A lone tyrosine is the only aromatic residue in this site, a run of loops rich in leucine, alanine and glycine. The target is a pentapeptide repeat family protein from Microcystis, possibly just one domain of it, and the binder is a nanobody.

Target sequence: MLPADLKGANLEGANLEKVYLCGADLQGANLQGANLEGALIDGANLTGANLSHSILKNSRLIAANFQGANLKYANLENALVDHANLGYIN

Starting nanobody: EVQLVESGGGLVQPGGSLRLSCVGSGRTSDIIVTGWYRQAPGQEPEFLARIEWRGSTYYADSVKGRFTISRDLAKSTVYLQMDYLKPEDTAVYYCNALISGYYGDAWGQGTQVTVSS

Computed backbone of the complex, before any changes:
Amino acid sequence: MLPADLKGANLEGANLEKVYLCGADLQGANLQGANLEGALIDGANLTGANLSHSILKNSRLIAANFQGANLKYANLENALVDHANLGYIN
Amino acid sequence: EVQLVESGGGLVQPGGSLRLSCVGSGRTSDIIVTGWYRQAPGQEPEFLARIEWRGSTYYADSVKGRFTISRDLAKSTVYLQMDYLKPEDTAVYYCNALISGYYGDAWGQGTQVTVSS
Repeated sequence: MLPADLKGANLEGANLEKVYLCGADLQGANLQGANLEGALIDGANLTGANLSHSILKNSRLIAANFQGANLKYANLENALVDHANLGYIN
Repeated sequence: EVQLVESGGGLVQPGGSLRLSCVGSGRTSDIIVTGWYRQAPGQEPEFLARIEWRGSTYYADSVKGRFTISRDLAKSTVYLQMDYLKPEDTAVYYCNALISGYYGDAWGQGTQVTVSS
């Protein structure tokens, strides 16, 4: 599968439940309030993304890059975050 | 499950226009993003444009100003209007969808666009 090109995408409030986003470029994307429950996001570039108020419950985020991302009020219950870059998150 | 079918490709002279269609069937309400890509022989696939679930659009620099993505939600169809076509636009054009509740993506079979005198 070709990694998705979603740089700067406006996905505010989107239903992304159980979506495949491994390796995706989500740099600077607006994911505020998005539902990512159960999503596969391994290795994705989420640098600078707005994930405030998002649902990441039961998601897989292995080696994803969240540097500079806004995770304020995000729900990370049971998320797999091994090797994820969480530097400078909000 | 979602199936996508492209149409509208063909032979066109430089400076001409084509409109490609990407018709979705199945669980089309689960589509979150529809995008267009192209691939010329021996080249890597190139992202062209996408339309996101609330209607916002994004274009690659190589086609900005010449290509326009749009949609008709009632027909589950996404369009790519291609204007001012050049020989370097010759490629197979694919649509693709990111789908909620599905651990894969959907791709069409592709439609050939040939820009030649």

Numbering runs sequentially along each chain, without an antibody numbering scheme. Every structure and outcome here comes from prediction, and no binding has been measured. Each trial makes one edit to the best design so far and is compared with that design.

## Trial 1: E to L at position 52

In the binder's CDR2 loop, E52 rests against target A9 and hydrogen bonds to the backbone of N10. Can hydrophobic leucine take its place?

Predicted affinity falls sharply. L52 lies against target N10 and L11, but the hydrogen bond is gone. Binder W53 also loses touch with target G13, and binder Y102 loses its backbone bond to target K18. The added nonpolar contact apparently cannot replace a polar anchor.

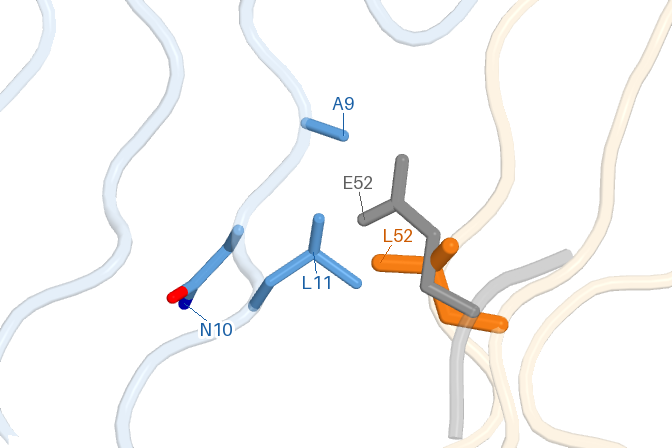
E to L at position 52 near target A9, N10 and L11, with the old side chain gray, the new one orange and target residues blue. Each close-up shows one of several predicted models, with close polar atoms joined by dashes; some don't hold up in repeat predictions, and the text doesn't count them.

## Trial 2: Y to I at position 103

Y103, in CDR3, lies across target K18, V19 and L40 and hydrogen bonds to the backbone of G38. What happens with the more compact isoleucine?

The edit is expected to reduce affinity. I103 only grazes target K18, Y20 and L40. Binder Y37 gains a bond to the backbone of target D5, but Y102 loses its bond to K18. Tyrosine's reach and hydroxyl probably both matter.

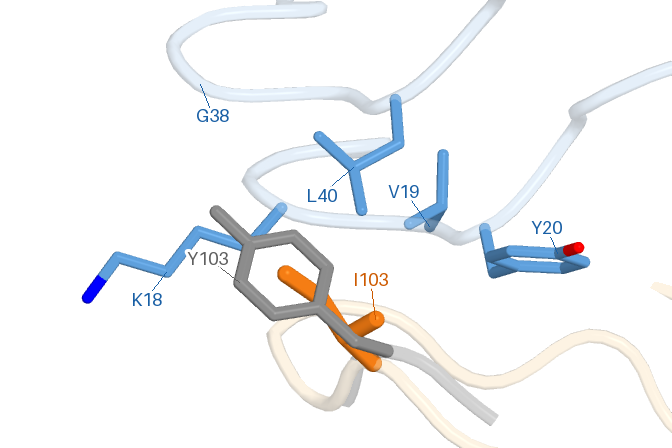
Y to I at position 103, with target K18, V19, Y20, G38 and L40.

## Trial 3: D to I at position 105

Further along CDR3, D105 makes only faint contact with target M1 and L2. How does an uncharged, branched side chain fare here?

Predicted affinity rises, and the edit is carried forward. I105 settles against target M1, A4 and Y20. These largely nonpolar neighbours offer a carboxylate little in return for shedding water, so a hydrocarbon side chain likely suits them better.

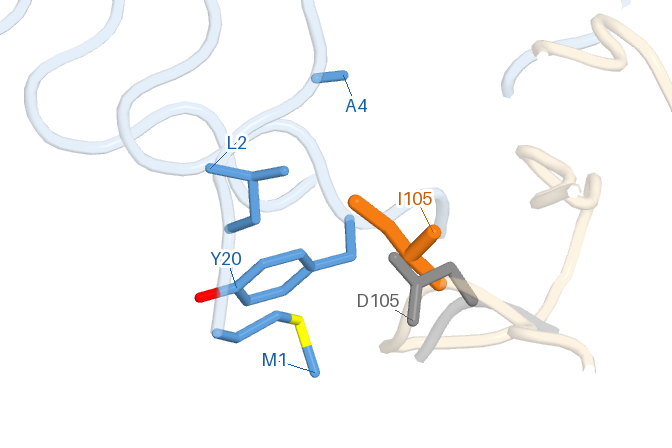
D to I at position 105, with target M1, L2, A4 and Y20.

## Trial 4: S to D at position 100

S100 in CDR3 hydrogen bonds to both the backbone and the side chain of target N15. Will aspartate, also small and polar, serve the same purpose?

Predicted affinity decreases greatly, and the binder has no reliable placement. Serine can donate a hydrogen bond, whereas charged aspartate only accepts them. The position may need a small donor.

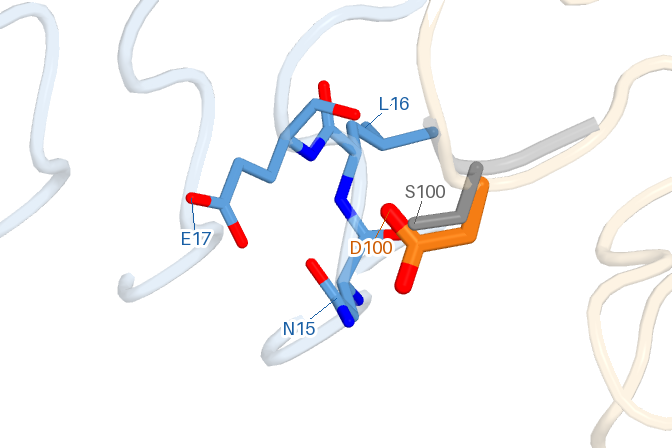
S to D at position 100, laid onto the earlier design's pose, with target N15, L16 and E17.

## Trial 5: E to S at position 52

Binder E52 touches target A9 and bonds to the backbone of N10. Is a shorter polar side chain enough?

The change is expected to reduce affinity substantially, and the model cannot settle on a complex. Taken with the leucine result, this suggests that the position needs both glutamate's length and its hydrogen-bonding tip.

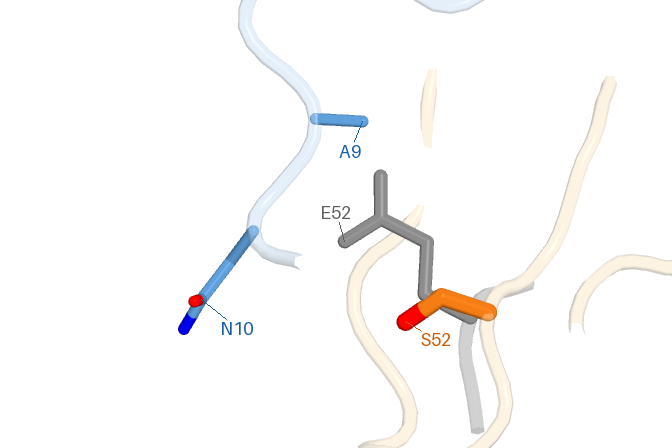
E to S at position 52, with target A9 and N10.

## Trial 6: R to H at position 50

R50 in CDR2 hydrogen bonds to the backbone of target D5 and K7 while lying against L6 and A9. Can histidine's nitrogen-containing ring do this job?

Predicted affinity falls steeply, leaving the binding geometry uncertain. Histidine is shorter and mostly neutral, so it probably cannot span the backbone groups that arginine reaches.

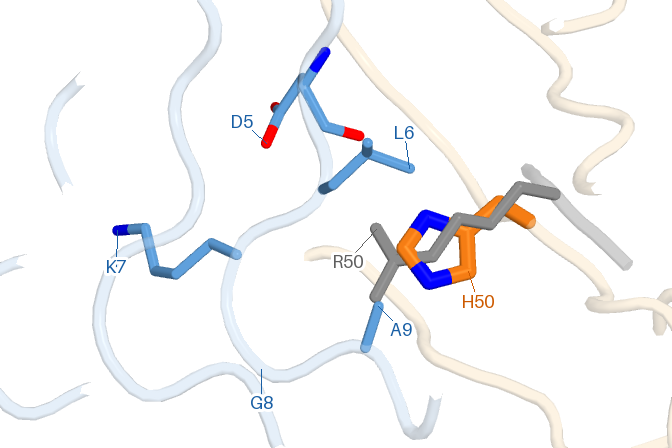
R to H at position 50, with target D5 through A9.

## Trial 7: I to R at position 99

I99 in CDR3 merely brushes target V19. What does a long, positively charged arginine do in its place?

A large decrease in affinity is predicted. R99 is just as marginal against V19, while neighbouring S100 loses its bond to the backbone of target N15. The effect is probably indirect, through the shape of the loop.

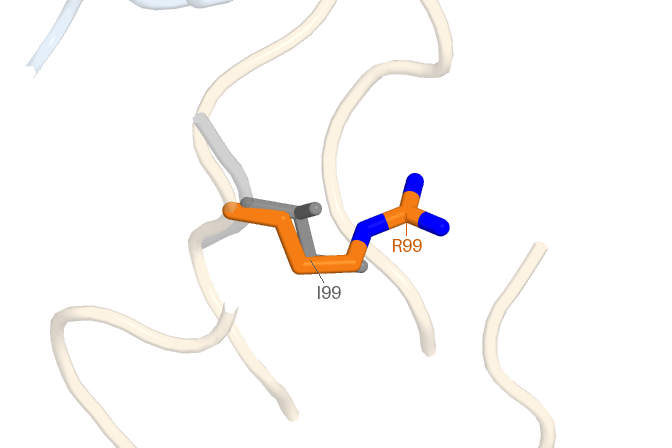
I to R at position 99, with no target residue close enough to be drawn.

## Trial 8: Y to R at position 102

Binder Y102 meets target K18 through a backbone-to-backbone hydrogen bond. Does the side chain matter when the main chain makes the contact?

Predicted affinity decreases sharply, and no trustworthy pose emerges. The contacts alone do not explain this. Arginine might be repelled by K18, or the tyrosine ring might support the CDR3 conformation.

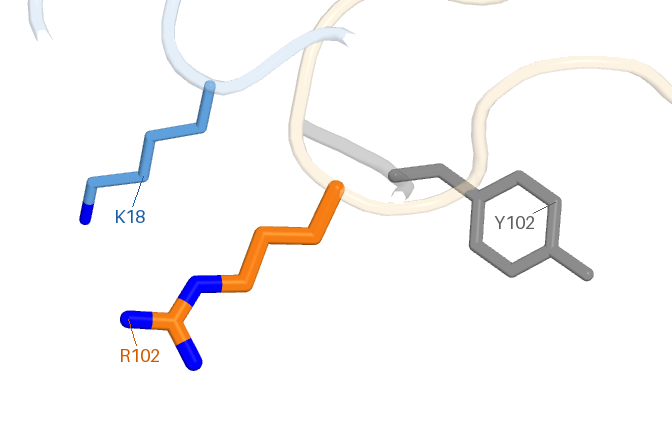
Y to R at position 102, with target K18.

## Trial 9: I to A at position 99

Binder I99 has only its light contact with target V19. What if it is trimmed to alanine?

This is expected to reduce affinity greatly. A99 still skims V19, and binder R54 gains a bond to the backbone of target E12, but S100 and Y102 lose their bonds to the backbone of target N15 and K18. Since arginine also disturbs S100, isoleucine likely helps hold CDR3 in shape.

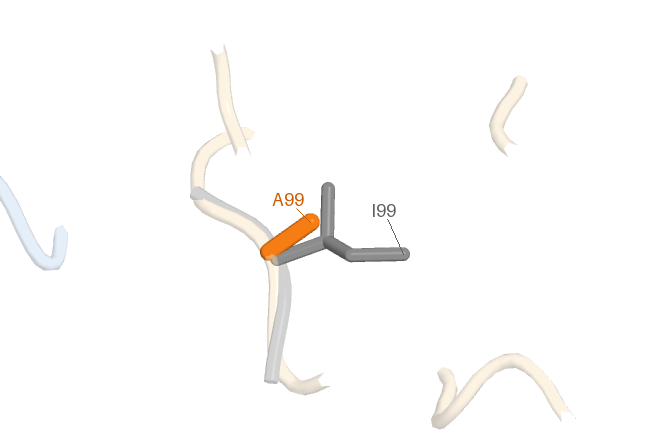
I to A at position 99, with no target residue near enough to show.

## Trial 10: G to Y at position 101

G101 in CDR3 forms a backbone-to-backbone hydrogen bond with target E17. What follows when glycine gives way to a large aromatic residue?

The edit is expected to enhance affinity, and it joins I105 in the best design so far. Y101 keeps the backbone bond, adds hydrogen bonds to target N15 and E17, and rests against E17 and K18. Tyrosine plausibly suits this polar patch because its ring can cover the stems of long side chains while its hydroxyl finds polar partners.

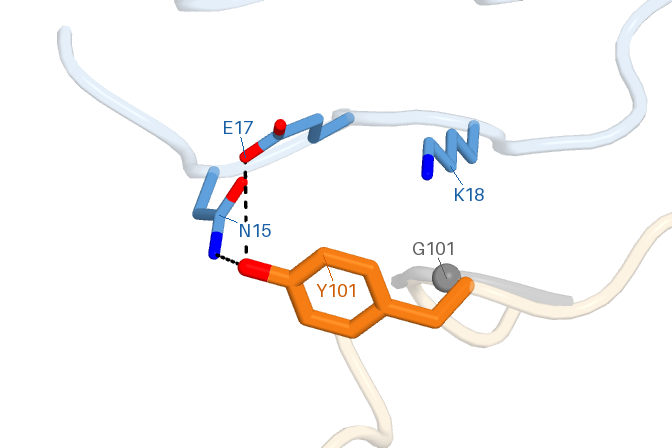
G to Y at position 101, with target N15, E17 and K18.

## Trial 11: L to S at position 98

L98 in CDR3 sits against target V19 and L21. How does small, polar serine fare there?

Predicted affinity falls a long way. S98 loses those contacts and only just reaches target A4. Removing leucine probably leaves a hydrophobic patch poorly covered.

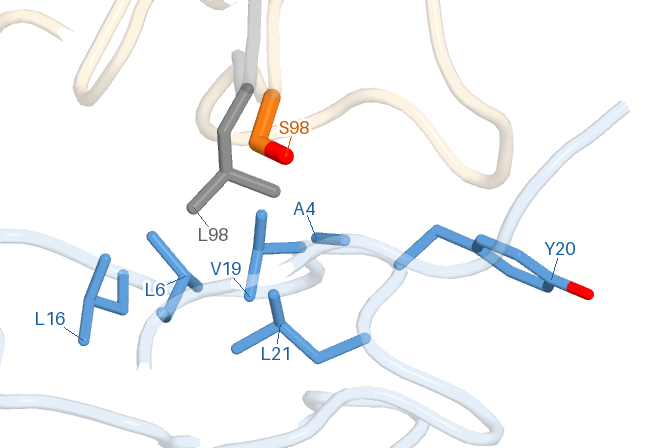
L to S at position 98, with target A4, V19, L21 and nearby residues.

## Trial 12: R to L at position 50

Besides bonding to the backbone of target D5 and K7, binder R50 touches nonpolar L6 and A9. Could leucine work through those nonpolar neighbours?

A steep fall in affinity is predicted, with no dependable arrangement of the two proteins. Leucine's side chain cannot hydrogen bond, so, like histidine, it presumably fails to hold this stretch of backbone.

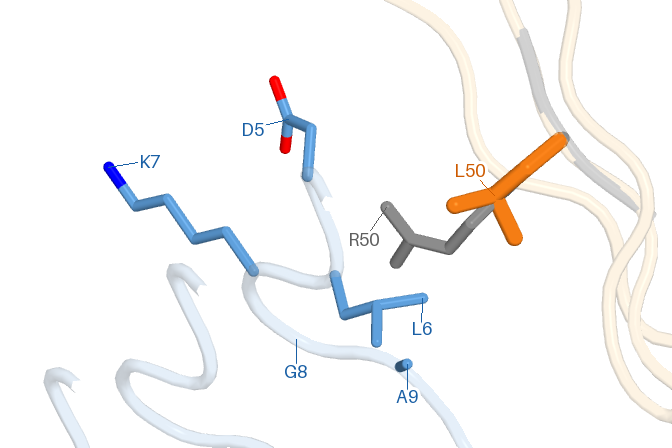
R to L at position 50, laid onto the earlier design's pose, with target D5 through A9.

## Trial 13: Y to T at position 101

Binder Y101 bonds to target N15 and E17 and lies along E17 and K18. Can threonine, which also carries a hydroxyl, stand in?

Predicted affinity decreases markedly, and the pose becomes uncertain. Lost ring contacts are unlikely to be the whole reason, since glycine is tolerated here. Threonine branches close to the main chain and may distort the backbone pairing with E17.

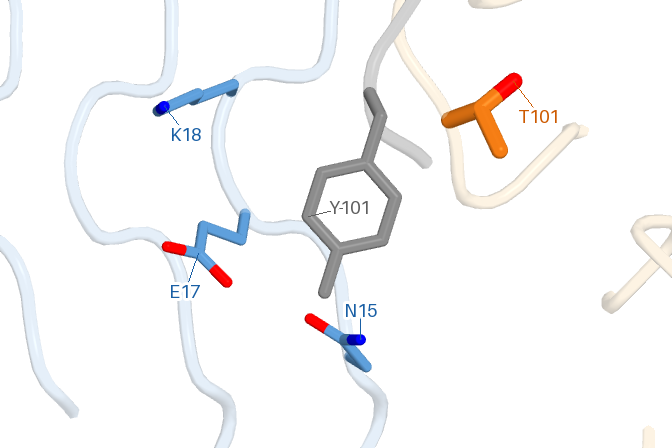
Y to T at position 101, with target N15, E17 and K18.

## Trial 14: S to W at position 100

In the best design so far, binder S100 bonds to the backbone of target N15. What does a broad tryptophan ring bring to this spot?

It is expected to reduce affinity severely, and the model finds no convincing way to dock the binder. Tryptophan can donate a hydrogen bond but is probably too bulky. Along with the aspartate result, this points to a need for a small, neutral donor.

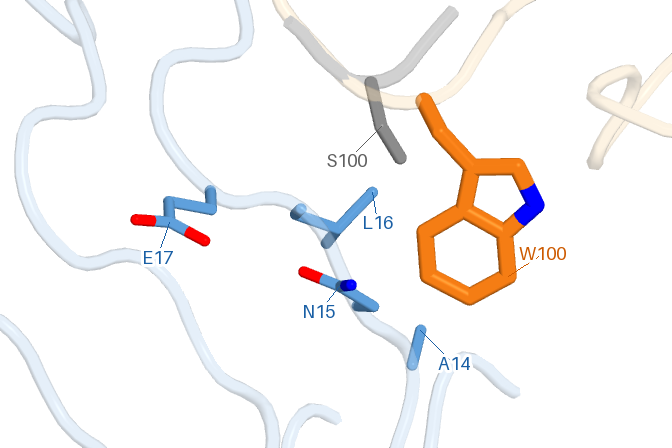
S to W at position 100, with target A14 through E17.

## Trial 15: E to L at position 52

Binder E52 still contacts target A9 and the backbone of N10. Does leucine behave differently now that I105 and Y101 are present?

Once again, predicted affinity falls sharply. L52 touches only target L11. Binder R54 gains a bond to the backbone of target E12, but R50, W53 and Y103 lose contact with target A9, G13 and V19, respectively. The CDR3 edits do not appear to compensate for the missing glutamate.

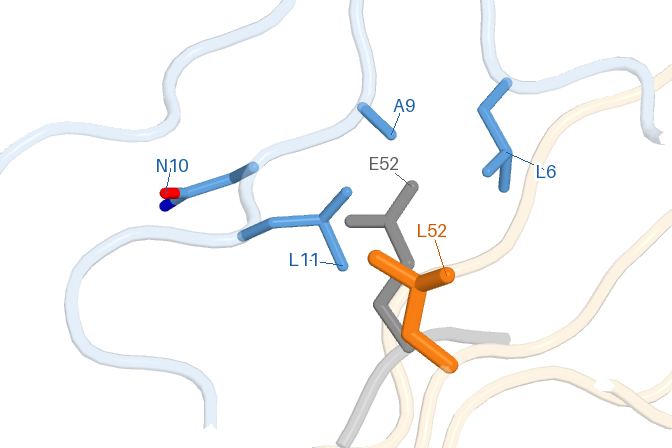
E to L at position 52, with target L6, A9, N10 and L11.

## Trial 16: L to F at position 98

Binder L98 covers target V19 and L21. How does a larger hydrophobic residue compare?

Predicted affinity decreases greatly, and the complex cannot be modelled with confidence. The rigid ring may crowd the space that leucine fills. With serine also disfavored, both size and nonpolar character seem to count.

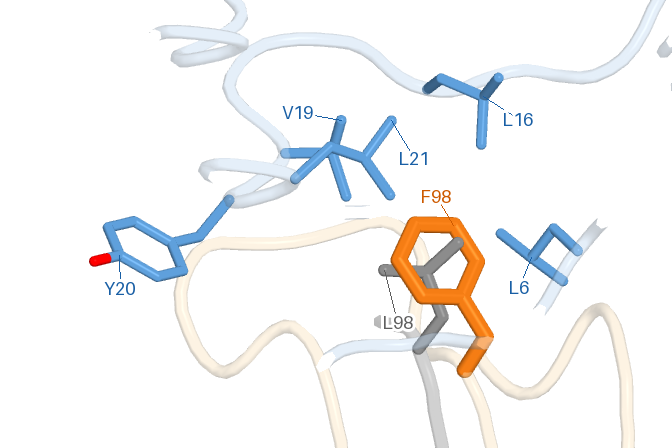
L to F at position 98, with target L6, L16, V19, Y20 and L21.

## Trial 17: R to K at position 50

Binder R50 reaches the backbone of target D5 and K7, alongside L6 and A9. Is lysine, also long and positive, interchangeable with it?

The swap is expected to reduce affinity by a wide margin, and the binder's position is left unresolved. Charge alone seems insufficient. Histidine, leucine and lysine all lack arginine's flat guanidinium group, which can donate hydrogen bonds in several directions at once.

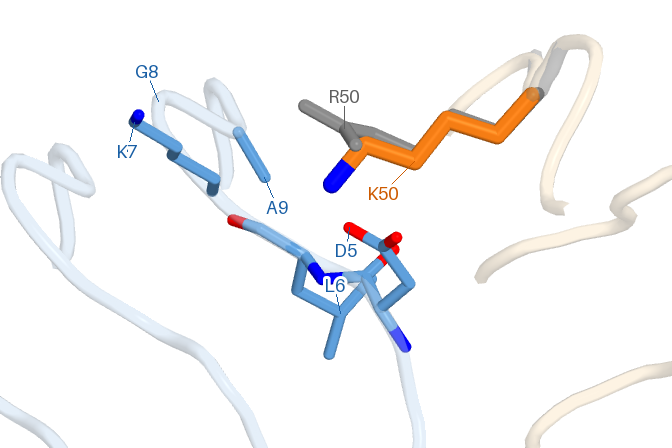
R to K at position 50, laid onto the earlier design's pose, with target D5 through A9.

## Trial 18: Y to N at position 103

Binder Y103 spans target K18, V19 and L40 and bonds to the backbone of G38. Can asparagine's polar amide substitute?

Predicted affinity falls heavily. N103 makes no consistent contact with the target. Binder Y102 now leans on target K18, but Y37 loses L2, I105 loses Y20, and S100 loses its backbone bond to N15. Neither isoleucine nor asparagine combines a broad surface with a distant hydroxyl, which is probably what this position needs.

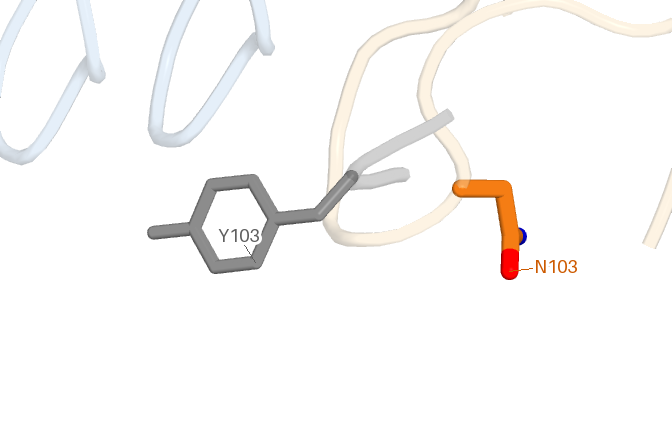
Y to N at position 103, with the old binder laid onto the new pose and no target residue close enough to be drawn.

## The resulting design

The best design overall carries D to I at position 105 and G to Y at position 101. Its predicted affinity rises far above that of the starting nanobody, and its interface is modelled with confidence.

Final nanobody: EVQLVESGGGLVQPGGSLRLSCVGSGRTSDIIVTGWYRQAPGQEPEFLARIEWRGSTYYADSVKGRFTISRDLAKSTVYLQMDYLKPEDTAVYYCNALISYYYGIAWGQGTQVTVSS

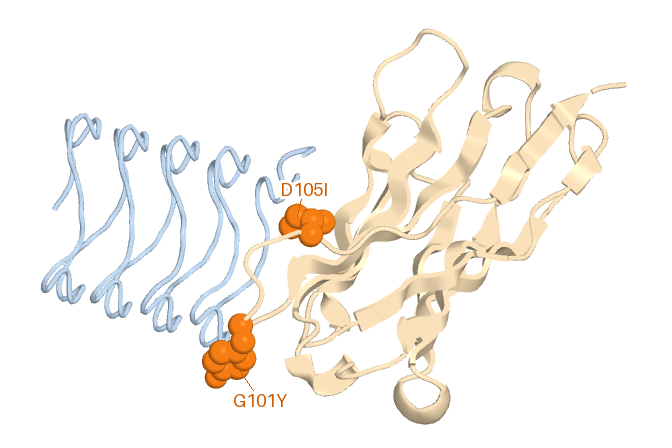
The whole final complex, with the target pale blue, the binder pale orange and the changed side chains as orange spheres.

## What this target wants

The predictions favor a binder that hydrogen bonds to the target's exposed loop backbone. In CDR2, that means arginine at position 50 for target D5 and K7, and glutamate at 52 for N10. In CDR3, it means a small serine at 100 for N15, main-chain pairing of 101 and 102 with E17 and K18, and tyrosine at 103 reaching G38. Tyrosine at 101 adds further contact with N15, E17 and K18.

Around these bonds, the predictions favor well-fitted nonpolar side chains: leucine at 98 against target V19 and L21, and isoleucine at 105 beside Y20. Binder I32, V33, Y37, P45, F47, W53 and W107 also contact the target, though no trial tests them.

The predictions argue against replacing R50 or E52, adding charge or bulk at 100, putting threonine at 101, and resizing 98 or shrinking 103. They also favor keeping I99 and Y102, whose side chains hardly meet the target but may shape the loop that does.